# Binding to NusB: what each binder position does at the interface

The target is the transcription antitermination protein NusB, from Planctomycetota.

Target sequence: MYRRSKAREVALQLLYRVDLNPSLSKAQVAEFITARINDQISRDFALLLYQQTMQNLSQIDAMLVQSAENWRLPRMAAVDRNLLRLGTFELSHQKETPSEVVLNESIELAKRFGTADSPSFVNGILDKICSTERPKPENA

Starting binder: PSEEEKIINAIILKQVAVIIKRIEKLLKRLEELRRIFPNDSKLRYQAHGYKNELELLKNIDLAPKYKKRALEELESNVKEVVAEWEKKAQ

In silico complex, binder last:
């Protein structure tokens, strides 16, 4: 079982669900995670991804609007929008996770839950955000 | 759920069925527009995305009032996109 991949999957599902049901409670989130993930490390990671993405949502959405030329957030597919939110959080706030891992995991989730167009759409926007949030440093 | 909640939910689910049929008609129109613009990747993205979202909303375990709200938002978005592409087709 791919521990970090499952945590990202569950976080995506939670982000999608809270869009549809803003009354989603802390207890319901915990129950959703517990029902789908068996080990505590992965459960903690799923909760962190969900909570921190939601806590920073306005900043994350602003970054997406700037990076997604010719696309308004409501016009994006809901799965793609929430994948972008999750990936943007990881690229900007989880610097210990290599950017290549974040991009690959986001593309895999896009293949599983999105349409045939989702992987290229998500990759194009996250790659641009990666360039901004993870610039290659000058020679140290 | 109370007997009142069951009656309210039944009314909402009938409304949901009507909204779904309206969205399906809009999606058929969007697919017809794809024949006019067969190589447009944005139109393809929109058509595939809205069809996928409709199917997700039809199958999600969600209280009827939230399902109705999400479908109304989807209908509004698809209607605007169809109108924009119809204008381009003139």
């Amino acid at each position: 079982m791919y521990r970090r991949s499952k945590a990202r999957e569950v976080a995506l599902q939670l982000l999608y669900r809270v869009d549809l049901n803003p009354s989603l409670s802390k207890a319901q989130v915990a129950e959703f995670i517990t029902a789908r993930i068996n080990d505590q490390i992965s459960r903690d990671f799923a909760l962190l991804l969900y909570q921190q993405t939601m806590q920073n949502l306005s900043q994350i959405d602003a970054m997406l609007v700037q990076s997604a030329e010719n696309w308004r957030l409501p016009r994006m597919a809901a799965v793609d929008r929430n994948l972008l939110r999750l990936g943007t959080f990881e690229l900007s706030h989880q610097k210990e996770t290599p950017s290549e891992v974040v991009l690959n995991e986001s593309i895999e989730l896009a293949k599983r839950f999105g349409t045939a167009d989702s992987p290229s759409f998500v990759n194009g926007i996250l790659d641009k955000i990666c360039s901004t949030e993870r610039p290659k440093p000058e020679n140290a | 759920p109370s007997e009142e909640e069951k009656i309210i939910n039944a009314i909402i689910l009938k409304q949901v069925a009507v909204i779904i049929k309206r969205i399906e008609k809009l999606l058929k129109r969007l697919e017809e527009l794809r024949r006019i613009f067969p190589n447009d990747s944005k139109l393809r993205y929109q058509a595939h995305g809205y069809k996928n979202e409709l199917e997700l909303l039809k199958n999600i375990d969600l209280a009827p009032k939230y399902k109705k709200r999400a479908l109304e938002e989807l209908e509004s978005n698809v209607k605007e996109v169809v109108a924009e592409w119809e204008k381009k087709a003139q």

Structures and binding effects alike are computed here; none of them has been measured.

## Helix 2: the tyrosines at 45 and 50

Step 1 makes two replacements in the binder's helix 2, Y45F and Y50K. The pair ranks far worse, so the starting design remains the baseline. In that design, binder Y45 lies against the target's W71, D80 and F121 and hydrogen-bonds to D80 and to the backbone of A77. Y50 only grazes the target's R75. With both changed, the model no longer settles on a pose it trusts. F45 keeps the ring but loses the hydroxyl, and K50 brings positive charge towards R75. Either could plausibly hurt, and the pair can't say which does.

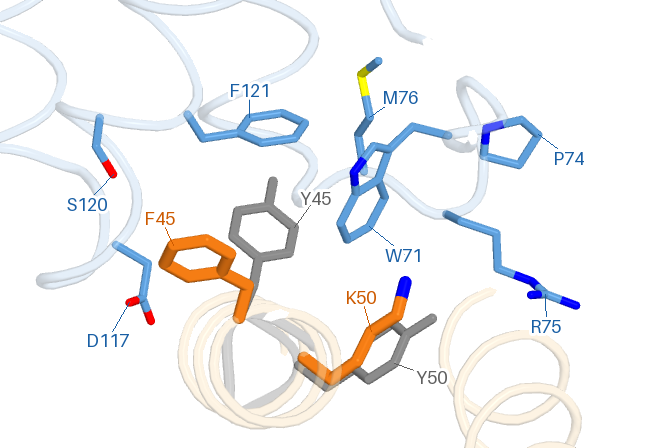
Y45F and Y50K, with the variant laid onto the earlier design's pose; target residues W71, P74, R75, M76, D117, S120 and F121 are drawn. The old side chains are gray, the new ones orange and the target's residues blue. Only one of the repeated predictions is pictured each time, with dashes for its possible hydrogen bonds; the text goes by what most predictions agree on, which may be fewer bonds.

## Helix 2: positions 48, 52 and 53

Step 2 combines H48L and N52H, also in helix 2. Together they rank better, and this version becomes the baseline. H48 touches the target's T115 and hydrogen-bonds to D117; L48 gives up that bond but rests against both residues. N52 hydrogen-bonds to the backbone of the target's F113 and touches T115. H52 keeps both contacts and adds G114. A likely reason is the larger contact surface of H52, though the two replacements aren't separated.

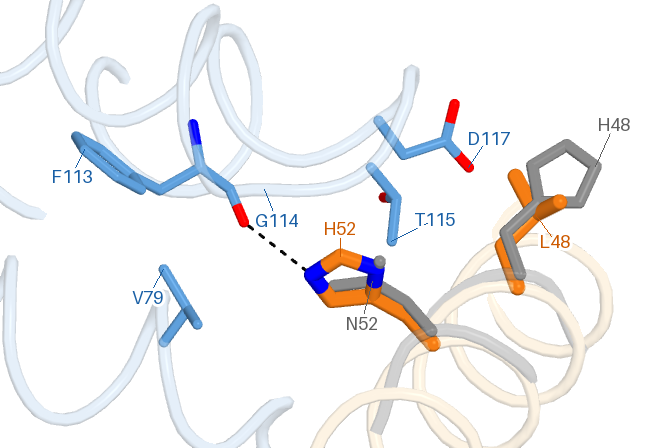
H48L and N52H, beside target residues V79, F113, G114, T115 and D117.

Step 3 is a single replacement, E53D. It is predicted to boost binding, and it joins the baseline. E53 makes only marginal contact with the target's Y16 and A78. D53, one carbon shorter with the same negative charge, hydrogen-bonds to the backbone of A78. The shorter acid probably suits the spacing here better.

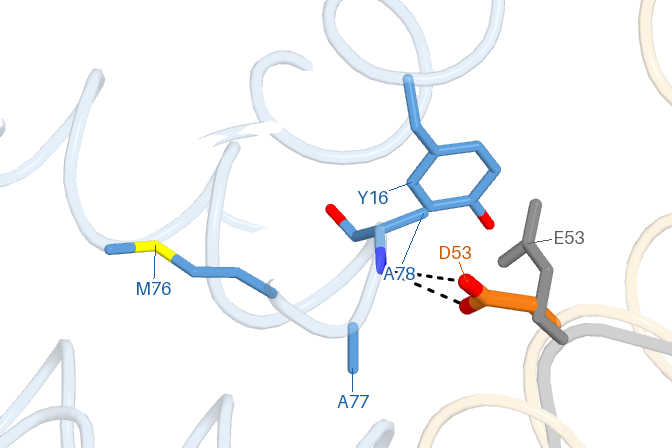
E53D, beside target residues Y16, M76, A77 and A78.

## Helix 2: positions 44 and 50

Step 4 pairs R44M with Y50R. The result is predicted to be strongly deleterious, and the baseline stays put. R44 forms a salt bridge with the target's D117, which an uncharged methionine can't do. Y50 sits lightly by the target's R75, where R50 would add a second positive charge. The model finds no pose it can stand behind. Both losses are reasonable suspects, but the step doesn't divide the blame.

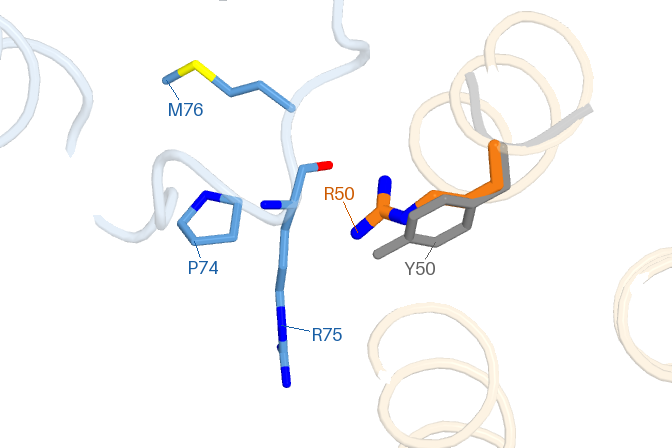
Y50R, with the variant laid onto the earlier design's pose; target residues P74, R75 and M76 are drawn.

## Helix 3's acidic side, and position 53 again

Step 5 joins S41Q, near the start of helix 2, to E80D in helix 3. The pair is predicted to be neutral, and the baseline is kept. S41 has only a faint contact with the target's D117, and Q41 has no lasting one. E80 forms salt bridges with the target's R72 and R75, whereas D80 of the binder merely brushes R75, perhaps because its side chain is shorter. Elsewhere, binder I60 gains contact with the target's L20, which may offset some of the loss.

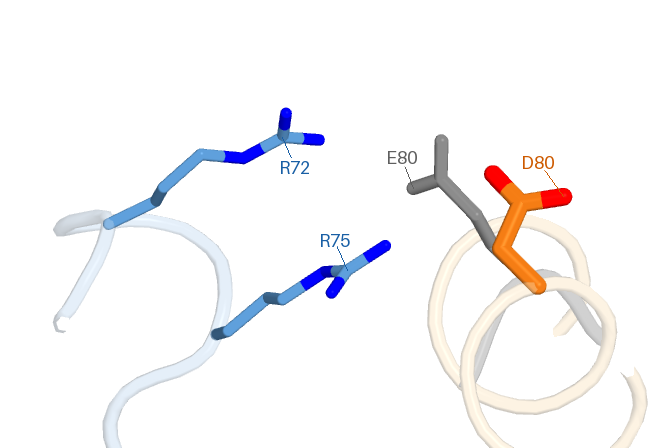
E80D, beside target residues R72 and R75.

Step 6 tests D53P together with E80A. It ranks far worse, and the baseline is unchanged. P53 has no side-chain group to replace D53's hydrogen bond to the backbone of A78, and proline also tends to disrupt a helix. A80 can't form E80's salt bridges with R72 and R75. No reliable pose comes out of the modelling. The proline is a natural suspect, but E80A changes at the same time.

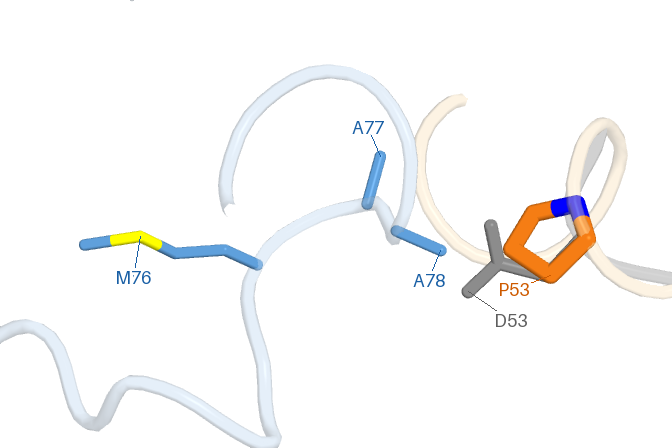
D53P, with the variant laid onto the earlier design's pose; target residues M76, A77 and A78 are drawn.

Step 7 is V82I, alone in helix 3. The predicted effect is negligible, and the baseline carries on without it. Neither V82 nor I82 has a lasting contact with the target, so swapping one greasy side chain for a slightly larger one gives the interface little to respond to.

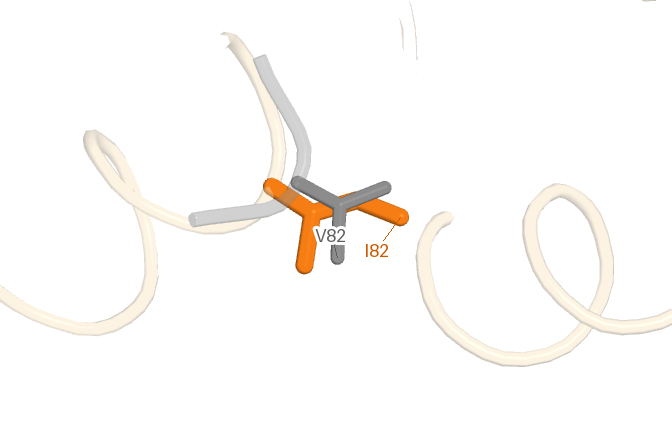
V82I; no target residue is close enough to be drawn.

## Helix 1, and position 48 again

Step 8 sets L13E in helix 1 beside L48H in helix 2. It ranks level with the baseline, which is left as it is. Position 13 touches nothing on the target before or after. H48, the starting residue restored, swaps leucine's contact with D117 for a hydrogen bond and still touches T115. Meanwhile Y45 gains contact with D117, and I60 loses Y16. The modelled contacts are traded rather than simply lost, which fits a level result.

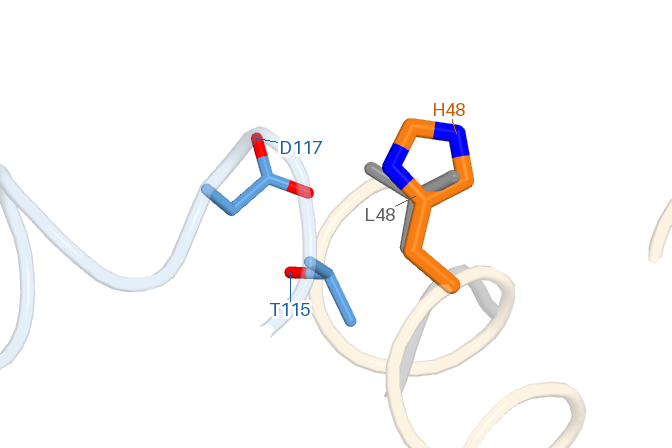
L48H, beside target residues T115 and D117.

## The W71 patch and the A78 backbone

Step 9 replaces two neighbors in helix 2, K42R and Y45N. This is predicted to destabilize the complex badly, so the baseline holds. K42 hydrogen-bonds to the backbone of the target's N70 and lies along W71. Y45 is in contact with W71, M76, D80 and F121, with its hydrogen bonds to D80 and the A77 backbone. N45 is polar but has no aromatic ring to cover that surface, a plausible cause of the lost pose. K42R keeps the positive charge, yet its share can't be excluded.

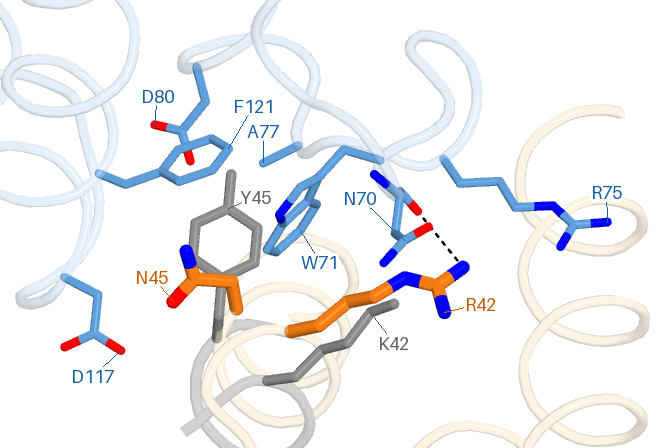
K42R and Y45N, beside target residues N70, W71, R75, A77, D80, D117 and F121.

Step 10 is D53V alone. Binding is predicted to diminish sharply, and D53 stays in the baseline. Valine's side chain can't hydrogen-bond, so the link to the A78 backbone has no substitute. That loss is the simplest explanation for the model's failure to find a trustworthy pose.

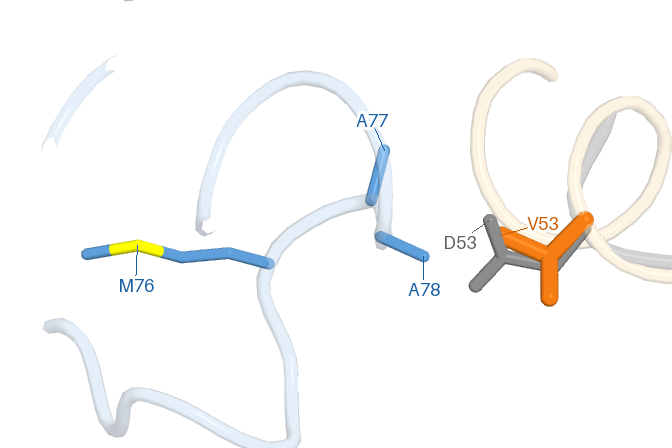
D53V, with the variant laid onto the earlier design's pose; target residues M76, A77 and A78 are drawn.

Step 11 stays at the same place with D53W, again alone. It too ranks far worse, leaving the baseline intact. Tryptophan is much bulkier than aspartate and carries no charge. It probably doesn't fit where the small acid reaches the A78 backbone, and the modelled pose loses its credibility.

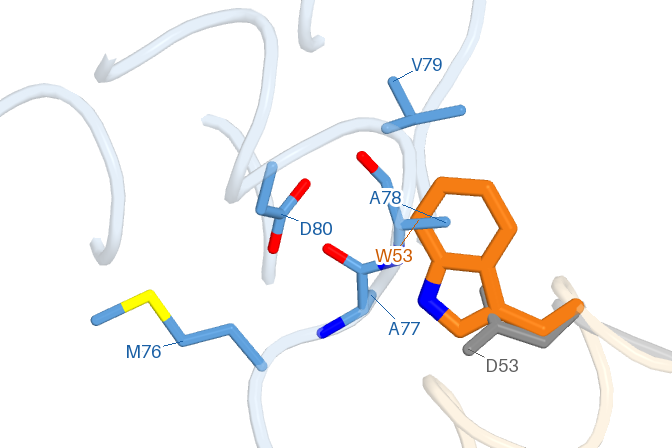
D53W, with the variant laid onto the earlier design's pose; target residues M76, A77, A78, V79 and D80 are drawn.

Step 12 couples K42I with D53R. The pair is predicted to be highly deleterious, and the baseline doesn't move. I42 still covers W71 but drops the hydrogen bond to the N70 backbone. R53 gives up A78 for the backbones of P74 and M76, and its positive charge sits near the target's R81, also positive. New contacts from I60 to L20 and from R69 to P22 don't rescue the ranking. Charge repulsion at 53 may contribute, as may the lost bond at 42.

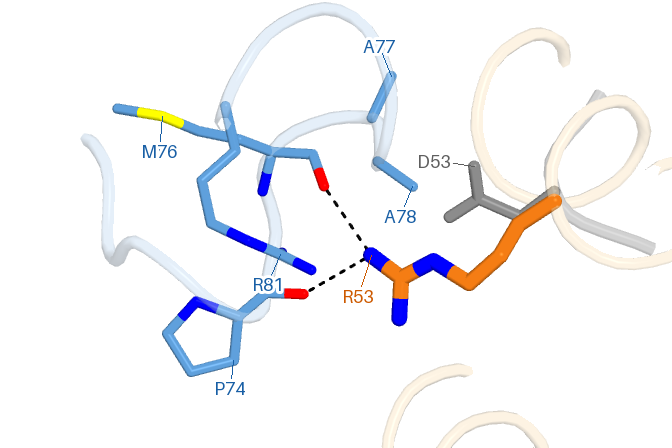
D53R, beside target residues P74, M76, A77, A78 and R81.

## Y45 and its surroundings

Step 13 brings in Y45Q and L56A, both in helix 2. It ranks far below the baseline, which stands. Q45 is polar but lacks the ring that Y45 lays against W71, M76, D80 and F121. A56 is much smaller than L56, which rests on the target's Y16. The model has no dependable pose for the pair; lost contact surface at either position could be the reason.

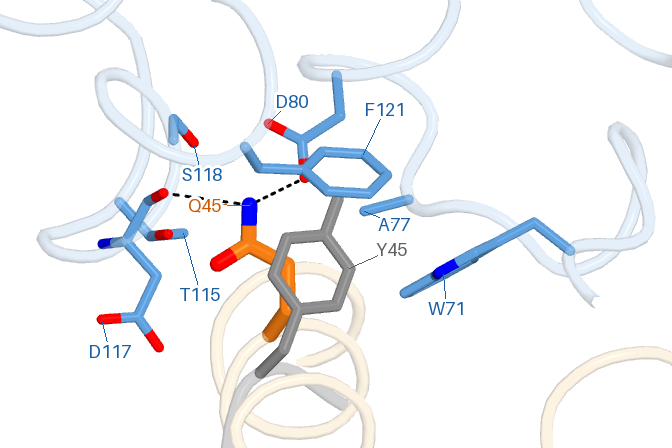
Y45Q, beside target residues W71, A77, D80, T115, D117, S118 and F121.

Step 14 applies H52N and D53F. The predicted loss is large, and the baseline is retained. Here the binder is modelled in a different pose: N52 hydrogen-bonds to the target's Q13 and R36, while F53 sits among L12, Q13, Y16 and F113. The original bonds to the backbones of F113 and A78 are gone. F53 can't make D53's hydrogen bond, which may favor the shift, but the two replacements aren't separated.

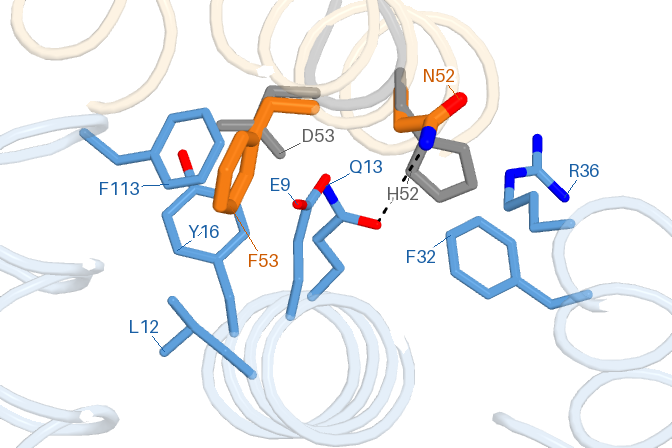
H52N and D53F, with the old binder laid onto the new pose; target residues E9, L12, Q13, Y16, F32, R36 and F113 are drawn.

Step 15 is Y45L by itself. It is predicted to weaken binding severely, and Y45 remains in the baseline. Leucine is hydrophobic but has neither the ring nor the hydroxyl, so it can't reproduce the hydrogen bonds to D80 and the A77 backbone. No well-supported pose emerges, and this time no second replacement shares the blame.

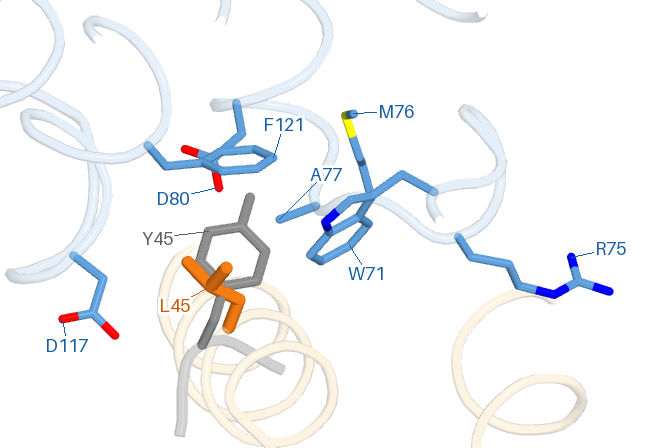
Y45L, beside target residues W71, R75, M76, A77, D80, D117 and F121.

## Positions 48 and 84, then 46 and 55

Step 16 links L48M in helix 2 with E84Q in helix 3. It ranks worse, so the baseline is kept. M48 touches the same T115 and D117 as L48. Q84 still hydrogen-bonds to the target's R75, but without a negative charge it can't keep E84's salt bridge. That makes the lost charge the likelier cause, though not a proven one.

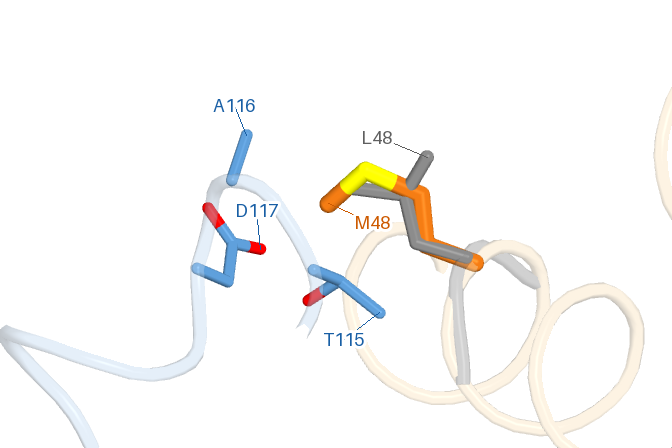
L48M, beside target residues T115, A116 and D117.

Step 17 introduces Q46Y and E55F in helix 2. The pair ranks better and becomes the new baseline. Q46 touches W71; Y46 covers both W71 and R75, and its aromatic ring plausibly suits that surface. F55, like E55, has no lasting contact with the target, so the contacts don't show what it contributes. In the same model, Y50 gains a hydrogen bond to the backbone of R75, and N77 gains one to the backbone of P74.

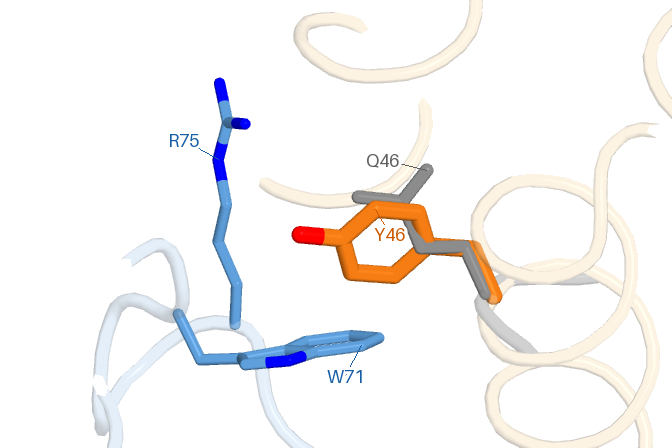
Q46Y, beside target residues W71 and R75.

## The best design as a whole

The version from step 17 is the overall best. It carries Q46Y, H48L, N52H, E53D and E55F, and ranks far better than the start, with a confidently predicted interface.

Final binder: PSEEEKIINAIILKQVAVIIKRIEKLLKRLEELRRIFPNDSKLRYYALGYKHDLFLLKNIDLAPKYKKRALEELESNVKEVVAEWEKKAQ

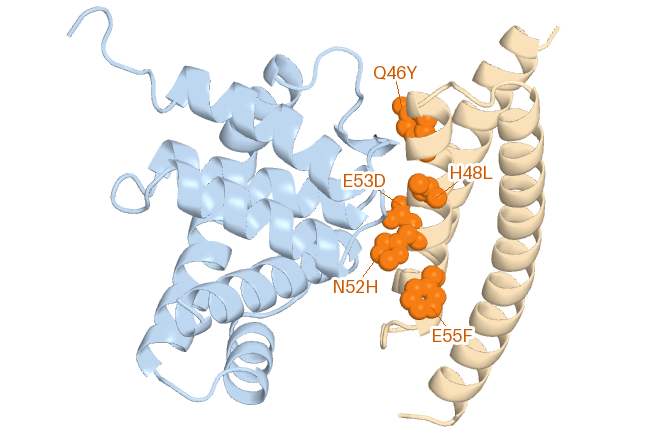
The whole final complex, with the target in pale blue, the binder in pale orange and the side chains that differ from the start as orange spheres.

## What this target wants from a binder

The predictions favor a helix 2 that carries most of the interface. Position 45 wants tyrosine: its ring covers W71 and F121, and its hydrogen bonds reach D80 and the A77 backbone. Leucine alone fails there; phenylalanine, asparagine and glutamine fail only in company, so their individual costs are less certain.

Position 53 wants a short acid that reaches the A78 backbone. Aspartate ranks above glutamate, while valine and tryptophan each fail alone. Proline, arginine and phenylalanine also fare badly, but in paired replacements.

Around these, the favored design keeps K42 by N70 and W71, R44 facing D117, and histidine at 52 by F113 to T115. An aromatic residue at 46 looks promising over W71 and R75, though its gain is shared with E55F. Position 48 seems more tolerant: leucine and histidine both appear in well-ranked designs. At 50, tyrosine is the safer choice, since both positively charged versions sit in failed pairs.

On helix 3, acids at 80 and 84 suit the positive R75. Shortening E80 is tolerated in its pair, while neutralizing E84 coincides with a worse rank. What to avoid, then, is losing the tyrosine at 45, putting bulky, greasy or positive side chains at 53, and adding positive charge beside R75.